# Nanobody replacements against a Planctomycetota STAS domain protein

The target is a STAS domain-containing protein from Planctomycetota.

Target sequence: MSLKDWSDNIILAELQDDPLFSDDLNSLHESVERRGGCHVVLDFAAVNYLNSSNIAKLLKLRKMMTSTALGKLRLCGIKTGVWGVFLVTGLDKIFDFCDDVPSGLASVQLS

Starting nanobody, numbered sequentially rather than by an antibody scheme: QVQLQESGGGLVQPGGSLRLSCAASGTSLGDNALGWYRQAPGKERELVASIFDGDITFYAESVEGRFTISRDNVKNTLYLQMNSLKPEDTAMYYCRDIENDSWGQGTQVTVSS

Predicted complex (target, then binder):
């Protein structure tokens, strides 16, 4: 199970490479929209690469969550090989990152 | 249908300036993540600059300090101000709506003495 309701207002998404990445992002977008807002923690520990479609879906999710104050979004556990994609595209400037899931979960529960 | 149309390219001397425009129709650019890319002959297309919501900007190292990305939501237009142009800036320049994965047709910039 890739999407988990960690609590009433927090979804944990344990992401994987495509096609599961895209499936989970689509499902996550629908779930956040349906709820009218929640916190989201994305676990990248099993993600080995990102493509342009994956990036577009991440940006759409971010926009939905930030435009209506729907909740906090945290990207956790990004491997060194994937981190380069964020740096060369400037995505490191617009997302909030955590080293691991426990840190991400703690950060969305505070403030 | 999203349509993006670049303009403002041309021939310019080293040290000169150009302002590229990318007019959008069929969608609002709004606060979408947008970017300018370029492709020189024999090279891969590369990101030059991007702008995100809240007007957060990113620039490739090769153009930082010389190029400025901006947008005008009233005109629904993305801009790239290019100053201190160098011969290595010669390329076809494309605008992109990153969120919709839409590309323009490109505008040629040639920097030559």
């Amino acid at each position: 199970m890739s999407l988990k309701d960690w609590s009433d207002n927090i979804i944990l998404a344990e992401l994987q490479d495509d096609p599961l990445f895209s499936d989970d992002l689509n499902s996550l977008h629908e779930s956040v929209e349906r709820r009218g807002g929640c916190h989201v923690v994305l676990d990248f520990a099993a993600v080995n690469y990102l493509n342009s479609s994956n990036i577009a879906k991440l940006l759409k999710l971010r926009k939905m969550m930030t435009s209506t104050a729907l909740g906090k979004l945290r990207l956790c556990g990004i491997k060194t090989g994937v981190w380069g994609v964020f740096l060369v595209t400037g995505l490191d400037k617009i997302f909030d990152f955590c080293d691991d899931v426990p840190s991400g979960l703690a950060s969305v529960q505070l403030s | 249908q999203v349509q993006l149309q670049e303009s403002g390219g041309g021939l310019v001397q080293p040290g000169g300036s150009l302002r590229l425009s990318c007019a959008a129709s069929g969608t609002s650019l709004g606060d979408n993540a947008l970017g300018w890319y370029r492709q020189a002959p024999g090279k891969e297309r590369e990101l030059v600059a991007s702008i995100f919501d809240g007007d957060i900007t990113f620039y490739a190292e090769s153009v930082e300090g010389r190029f400025t990305i901006s947008r005008d939501n009233v005109k629904n237009t993305l801009y790239l101000q290019m100053n201190s142009l160098k011969p290595e800036d010669t390329a076809m320049y494309y605008c992109r709506d990153i969120e919709n994965d839409s590309w323009g047709q490109g505008t040629q910039v040639t920097v030559s003495s």

All structures and changes in binding described here are computed predictions, and none has been checked by measurement.

## CDR2 and nearby CDR1

Step 1. What does Phe52Leu do? In the starting design, our baseline, this CDR2 ring rests against the target's Gly90, Leu91 and Ile94.

Result: The variant scores below the baseline and cannot be placed reliably on the target. Leucine is also hydrophobic, but may be too small to cover this patch.

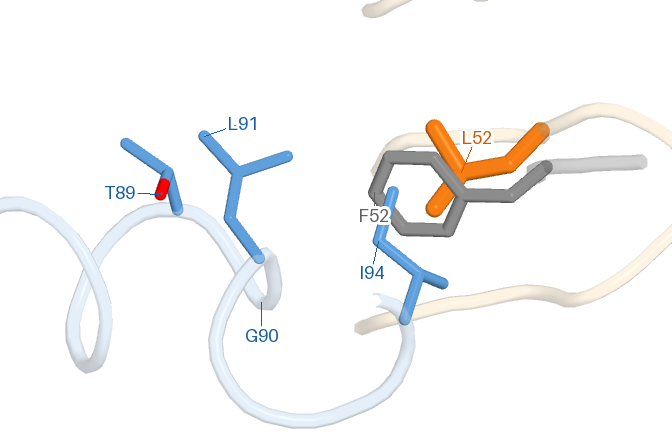
Phe52Leu near target Gly90, Leu91 and Ile94, with the old side chain gray, the new one orange and target residues blue. Here and below, any dashes link polar atoms that lie close in one sampled model; the text goes by what most predictions agree on, which may be fewer bonds.

Step 2. How does Leu29Ile fare, at a CDR1 position that makes no lasting contact with the target?

Result: It scores level with the baseline and is not kept. Isoleucine stays clear of the target too, which probably explains the indifference.

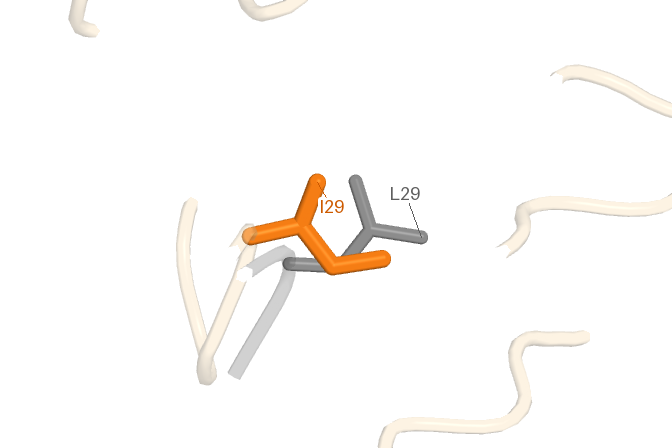
Leu29Ile, with no target residue near enough to draw.

Step 3. What follows from Ile56Ala, which shortens a CDR2 side chain lying against target Ile94?

Result: The score falls below the baseline, and the binding pose becomes uncertain. A lone methyl group probably cannot replace the hydrophobic contact between the isoleucines.

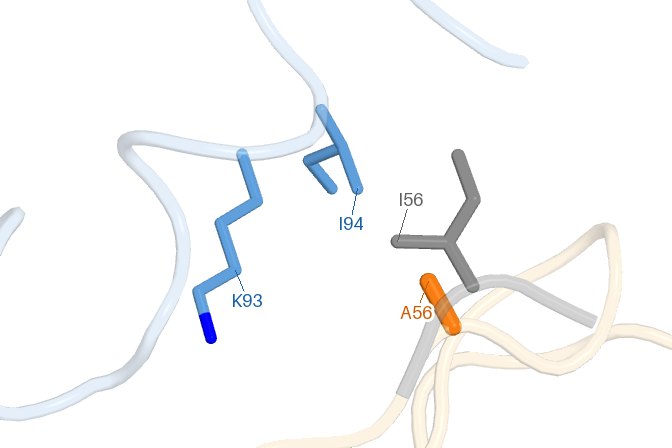
Ile56Ala beside target Lys93 and Ile94.

Step 4. CDR2's Ser50 only grazes target Thr89, so what happens with Ser50Gly?

Result: This design scores below the baseline, with no dependable pose. So light a contact hardly explains the loss, though glycine may loosen the backbone leading into the loop.

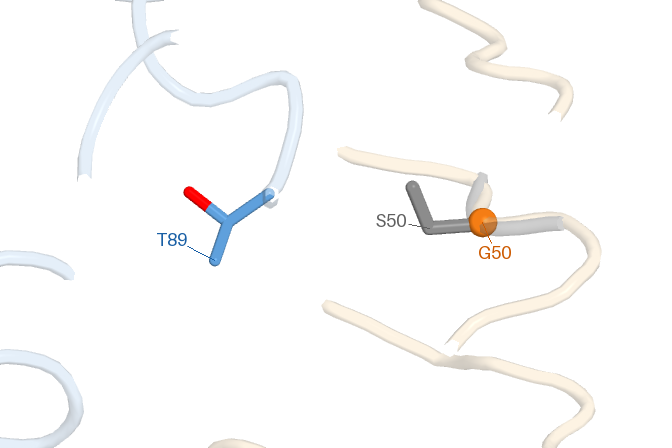
Ser50Gly near target Thr89, with the variant overlaid on the baseline's pose.

Step 5. Asp53 in CDR2 forms a salt bridge with target Arg62. What is the effect of Asp53His?

Result: Histidine scores below the baseline and leaves the docking unresolved. It lacks aspartate's negative charge, so it presumably makes a poorer partner for arginine.

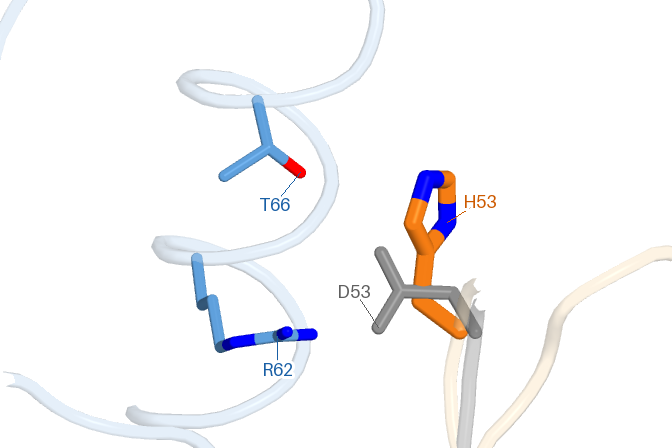
Asp53His near target Arg62 and Thr66, superimposed on the baseline's pose.

Step 6. What comes of Asn32Asp/Ser50Asn? CDR1's Asn32 hydrogen-bonds to target Lys63, while Ser50 brushes target Thr89.

Result: The pair scores far above the baseline and takes its place. Asp32 lies against target Lys63, and Asn50 hydrogen-bonds to the backbone of target Thr89. The contact with target Lys93 also passes from the nanobody's Phe58 to its Ile56. Both the added negative charge beside a lysine and asparagine's longer polar reach could help, but their shares cannot be separated.

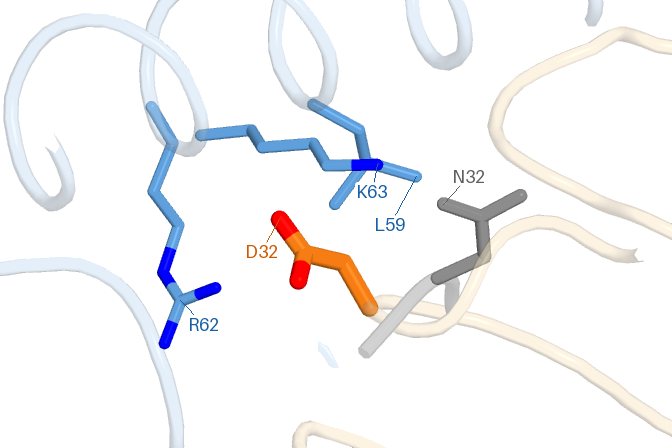
Asn32Asp beside target Leu59, Arg62 and Lys63.

Step 7. How does Asp53Asn/Phe58Met compare? Asp53 pairs with target Arg62, and Phe58, also in CDR2, covers target Val88, Thr89 and Gly90.

Result: It scores far below the baseline, and no trustworthy pose emerges. Neutralizing position 53 is a plausible cause, as with histidine, although the flexible methionine may also contribute.

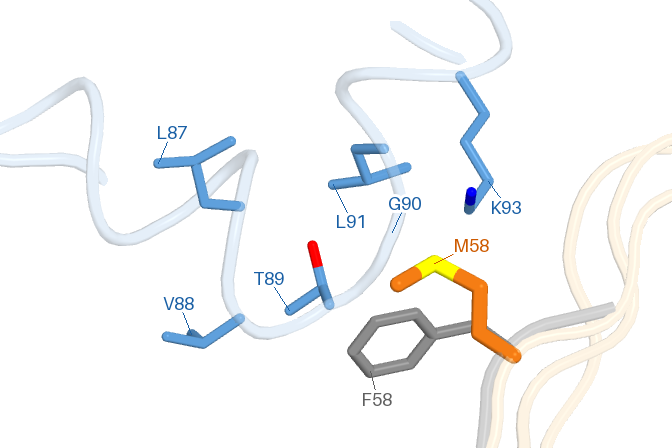
Phe58Met near target Val88, Thr89 and Gly90, overlaid on the baseline's pose.

Step 8. What about Phe58Ala alone, removing the ring from target Val88, Thr89 and Gly90?

Result: Alanine scores above the baseline and is carried forward. It only skims target Thr89, Gly90 and Lys93, while the nanobody's framework residue Leu47 now meets target Val88. The ring may have crowded this edge, so that removing it lets the neighboring surface settle in.

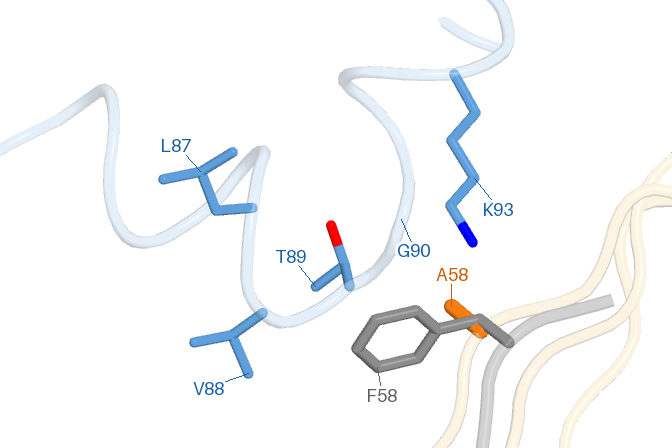
Phe58Ala beside target Val88, Thr89, Gly90 and Lys93.

## Around the target's lysines and Leu59

Step 9. What does Asp31Trp/Glu99Trp bring? Asp31 in CDR1 and Glu99 in CDR3 both form salt bridges with target Lys63, and Glu99 also leans on target Leu59.

Result: The design lands far below the baseline. Trp31 finds no stable partner, while Trp99 spreads over target Leu59, Lys60 and Lys63, its backbone hydrogen-bonding to Lys60. The nanobody's Ala33 and Ile98 lose target Leu59, and its Asp53 switches from target Arg62 to Lys63. The bulky rings seem to shift the interface, with new contacts failing to repay the lost charge pairs.

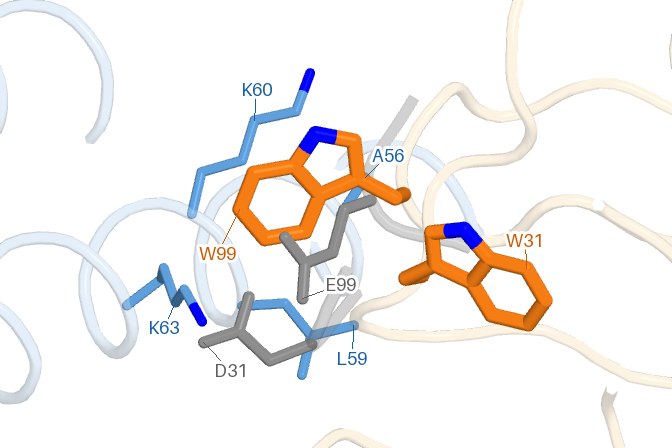
Asp31Trp/Glu99Trp with target Ala56, Leu59, Lys60 and Lys63.

Step 10. Where does Asp32Asn/Ile56Glu lead? In the current baseline, Asp32 forms a salt bridge with target Lys63, and Ile56 rests on target Lys93 and Ile94.

Result: The score drops far below the baseline. Asn32 has a hydrogen bond to that lysine in place of the salt bridge. Glu56 touches the same residues as isoleucine did, without forming a salt bridge to target Lys93. Either the lost ion pair or a charge beside hydrophobic target Ile94 could be responsible.

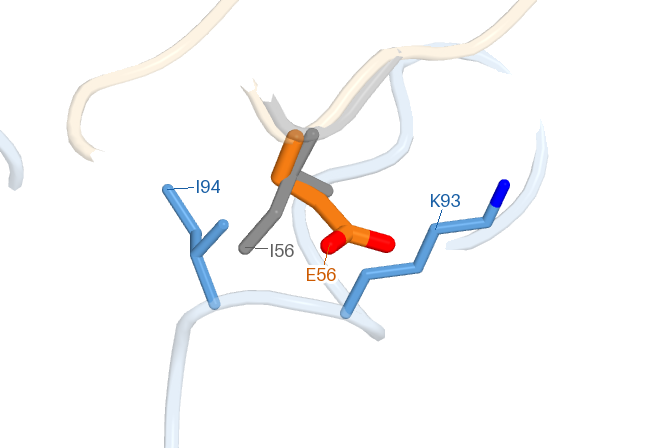
Ile56Glu against target Lys93 and Ile94.

Step 11. Does Ile98Leu change anything, where CDR3 presses against target Leu59?

Result: Leucine scores above the baseline, and this variant becomes the new one. The contact with target Leu59 remains, and the nanobody's Asp101 now touches and hydrogen-bonds to target Ser52. Moving the side-chain branch away from the backbone may let CDR3 sit more comfortably.

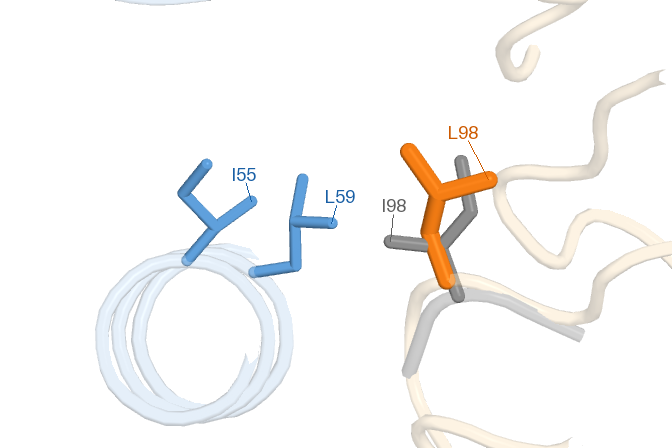
Ile98Leu next to target Ile55 and Leu59.

## The patch at target Gly90, Leu91 and Ile94

Step 12. What does Phe52Tyr do, adding a hydroxyl to the ring that covers target Gly90, Leu91 and Ile94?

Result: The two designs score about the same, so Phe52 stays. Tyrosine keeps those contacts, reaches target Leu59 and Thr89, and hydrogen-bonds to the latter's backbone. The cost of taking the hydroxyl out of water may cancel that gain.

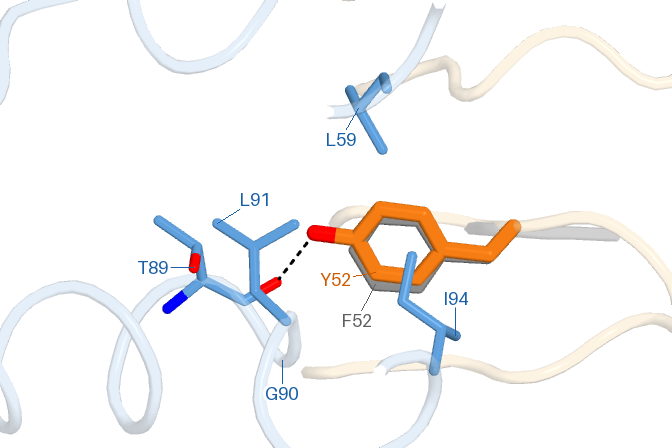
Phe52Tyr among target Leu59, Thr89, Gly90, Leu91 and Ile94.

Step 13. How does Phe52Leu behave in the present baseline, where the ring still meets target Gly90, Leu91 and Ile94?

Result: Once more it scores below the baseline. This time leucine is modelled against the same residues, but the nanobody's Ile56 loses target Ile94. A flat aromatic ring may both fill the patch better and support its neighbor.

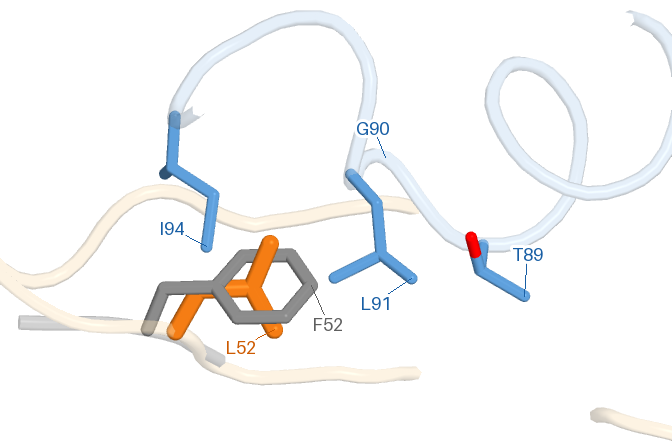
Phe52Leu facing target Gly90, Leu91 and Ile94.

## CDR3 and its neighboring loops

Step 14. What is the effect of Asp31Asn/Leu98Phe? Asp31 pairs with the charge of target Lys63, and Leu98 sits against target Leu59.

Result: Together they score far below the baseline. Asn31 has no persistent contact, while Phe98 touches target Ala56 as well as Leu59. Elsewhere in CDR3, Glu99 leaves target Leu59, and Arg96 takes over from Asp101 in hydrogen-bonding to target Ser52. The missing salt bridge, a loop displaced by the ring, or both could explain the drop.

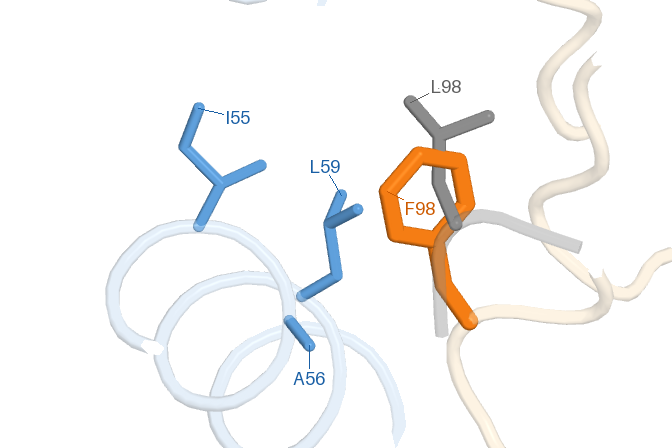
Leu98Phe beside target Ile55, Ala56 and Leu59.

Step 15. CDR3's Asp101 touches and hydrogen-bonds to target Ser52. How does Asp101Asn fare?

Result: The amide scores below the baseline. It makes only glancing contact with target Ser52 and Ser53. Asparagine can form hydrogen bonds too, but a charged carboxylate is probably the better acceptor for the serine.

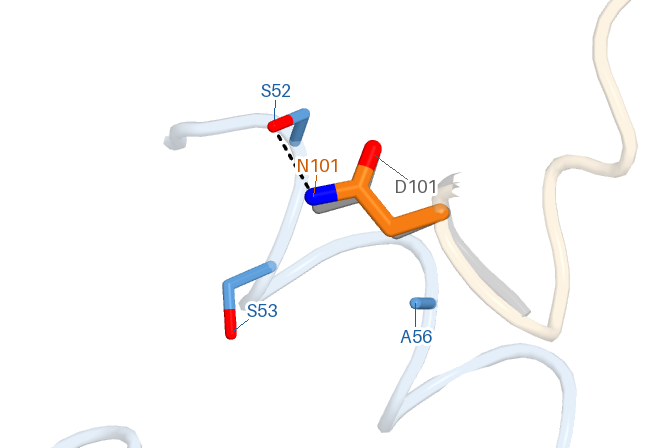
Asp101Asn near target Ser52, Ser53 and Ala56.

## CDR2 along the target's 88–94 stretch

Step 16. What happens with Ile56Gly/Ala58Phe? Ile56 lies against target Lys93 and Ile94, while Ala58 lightly meets target Thr89, Gly90 and Lys93.

Result: This combination scores far below the baseline. Gly56 loses hold of the target, and Phe58 returns to target Val88, Thr89 and Gly90. The nanobody's Leu47 parts from target Val88, and its Thr57 loses a backbone hydrogen bond to target Lys93. Both replacements may hurt, since steps 3 and 8 favor bulk at 56 and little at 58.

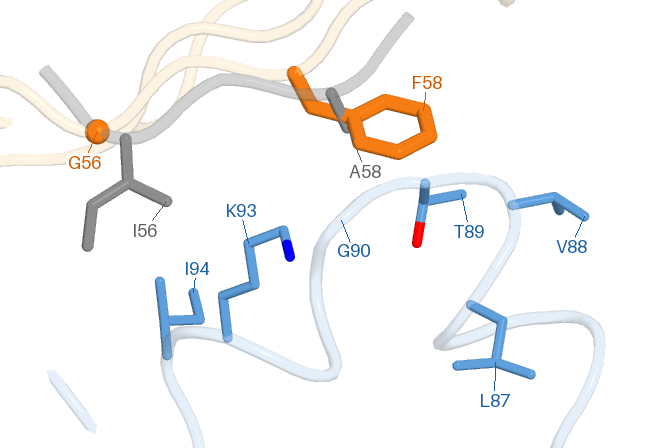
Ile56Gly/Ala58Phe along target Val88, Thr89, Gly90, Lys93 and Ile94.

Step 17. What does Phe52Asn do, putting a small polar group where the ring contacts target Gly90, Leu91 and Ile94?

Result: Asparagine comes in far below the baseline. Of those partners it retains only Ile94. The nanobody's Asn50 gains contact with target Thr89, but its Ile56 loses target Ile94 and its Thr57 loses the backbone bond to target Lys93. With tyrosine level and leucine lower, this suggests the patch needs a broad nonpolar face.

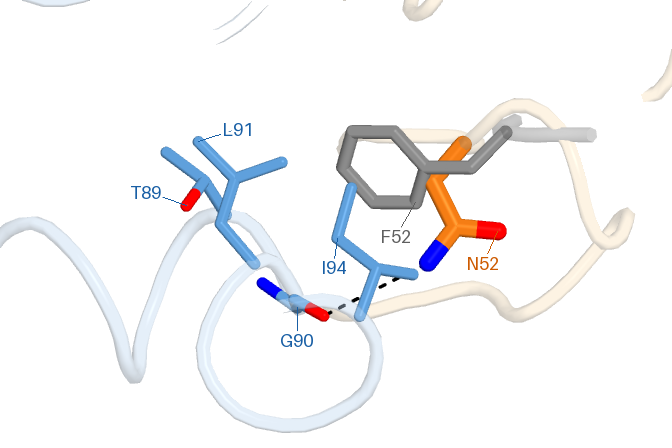
Phe52Asn near target Gly90, Leu91 and Ile94.

## The target helix from Ser52 to Lys63

Step 18. How does Asp53Thr/Asp101Asn compare? Asp53 forms the salt bridge with target Arg62, and Asp101 hydrogen-bonds to target Ser52.

Result: The pair scores far below the baseline. Thr53 merely brushes target Arg62 and Lys63, although Asn101 does hydrogen-bond to target Ser52 here. The nanobody's Glu99 gains contact with target Lys60, while its Leu47 loses target Val88. Asp101Asn alone cost less, so the broken salt bridge probably adds to the penalty.

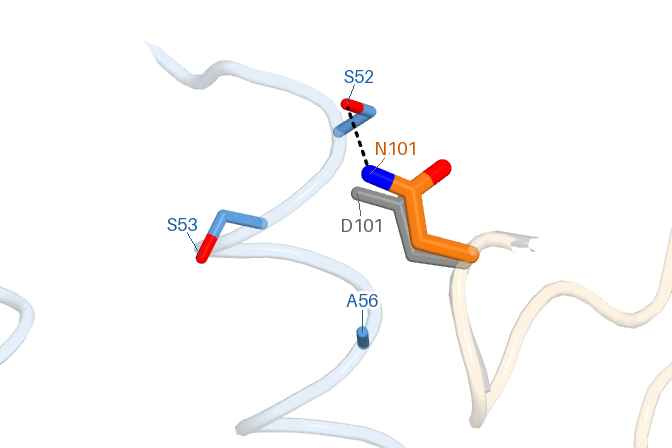
Asp101Asn beside target Ser52, Ser53 and Ala56.

Step 19. What follows from Leu98Pro, at CDR3's contact with target Leu59?

Result: Proline scores far below the baseline, and the complex cannot be modelled with confidence. Its ring restricts the backbone and has less reach than leucine, which may distort the loop and uncover target Leu59.

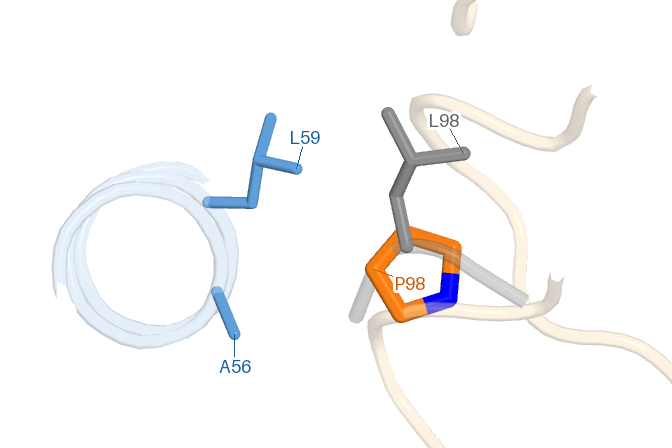
Leu98Pro near target Ala56 and Leu59, superimposed on the baseline's pose.

## What this target wants from a binder

The best design overall comes from step 11 and carries Asn32Asp/Ser50Asn/Phe58Ala/Ile98Leu. It scores far above the starting nanobody, and its interface is predicted with confidence.

Final sequence: QVQLQESGGGLVQPGGSLRLSCAASGTSLGDDALGWYRQAPGKERELVANIFDGDITAYAESVEGRFTISRDNVKNTLYLQMNSLKPEDTAMYYCRDLENDSWGQGTQVTVSS

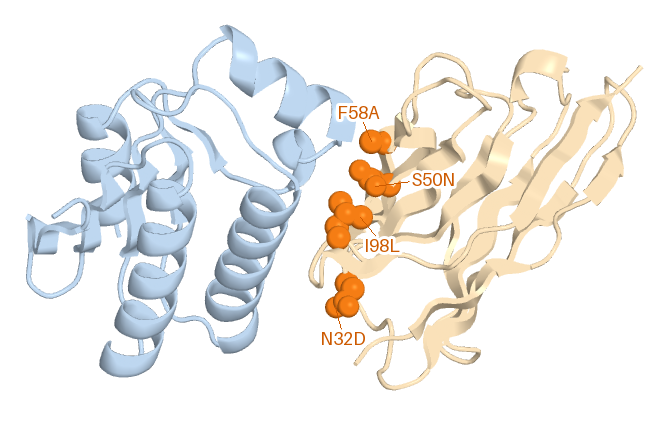
The final complex, with the target pale blue, the nanobody pale orange and the side chains that differ from the start as orange spheres.

The predictions favor acidic side chains facing the target's basic helix. The nanobody's Asp31, Asp32 and Glu99 surround target Lys63, and its Asp53 pairs with target Arg62. Every variant that removes one of these charges scores lower, although only position 53 was changed alone.

For the hydrophobic contacts, they favor particular shapes. Nanobody position 52 prefers phenylalanine or tyrosine over target Gly90, Leu91 and Ile94, with isoleucine alongside at 56. Position 98 does best with leucine, which joins the nanobody's Ala33 at target Leu59. Alanine is preferred to phenylalanine at 58, apparently letting framework Leu47 reach target Val88.

Hydrogen bonds complete the modelled interface: Asn50 to the backbone of target Thr89, the Thr57 backbone to target Lys93, and Asp101 to target Ser52, where aspartate outscores asparagine.

The predictions argue against neutralizing the acids, shrinking positions 52 or 56, and placing glycine at 50 or proline at 98. Nor do they reward extra contact for its own sake: Tyr52 touches more of the target with no gain in predicted binding, and the designs carrying Trp99 or Phe98, each alongside another replacement, score far lower.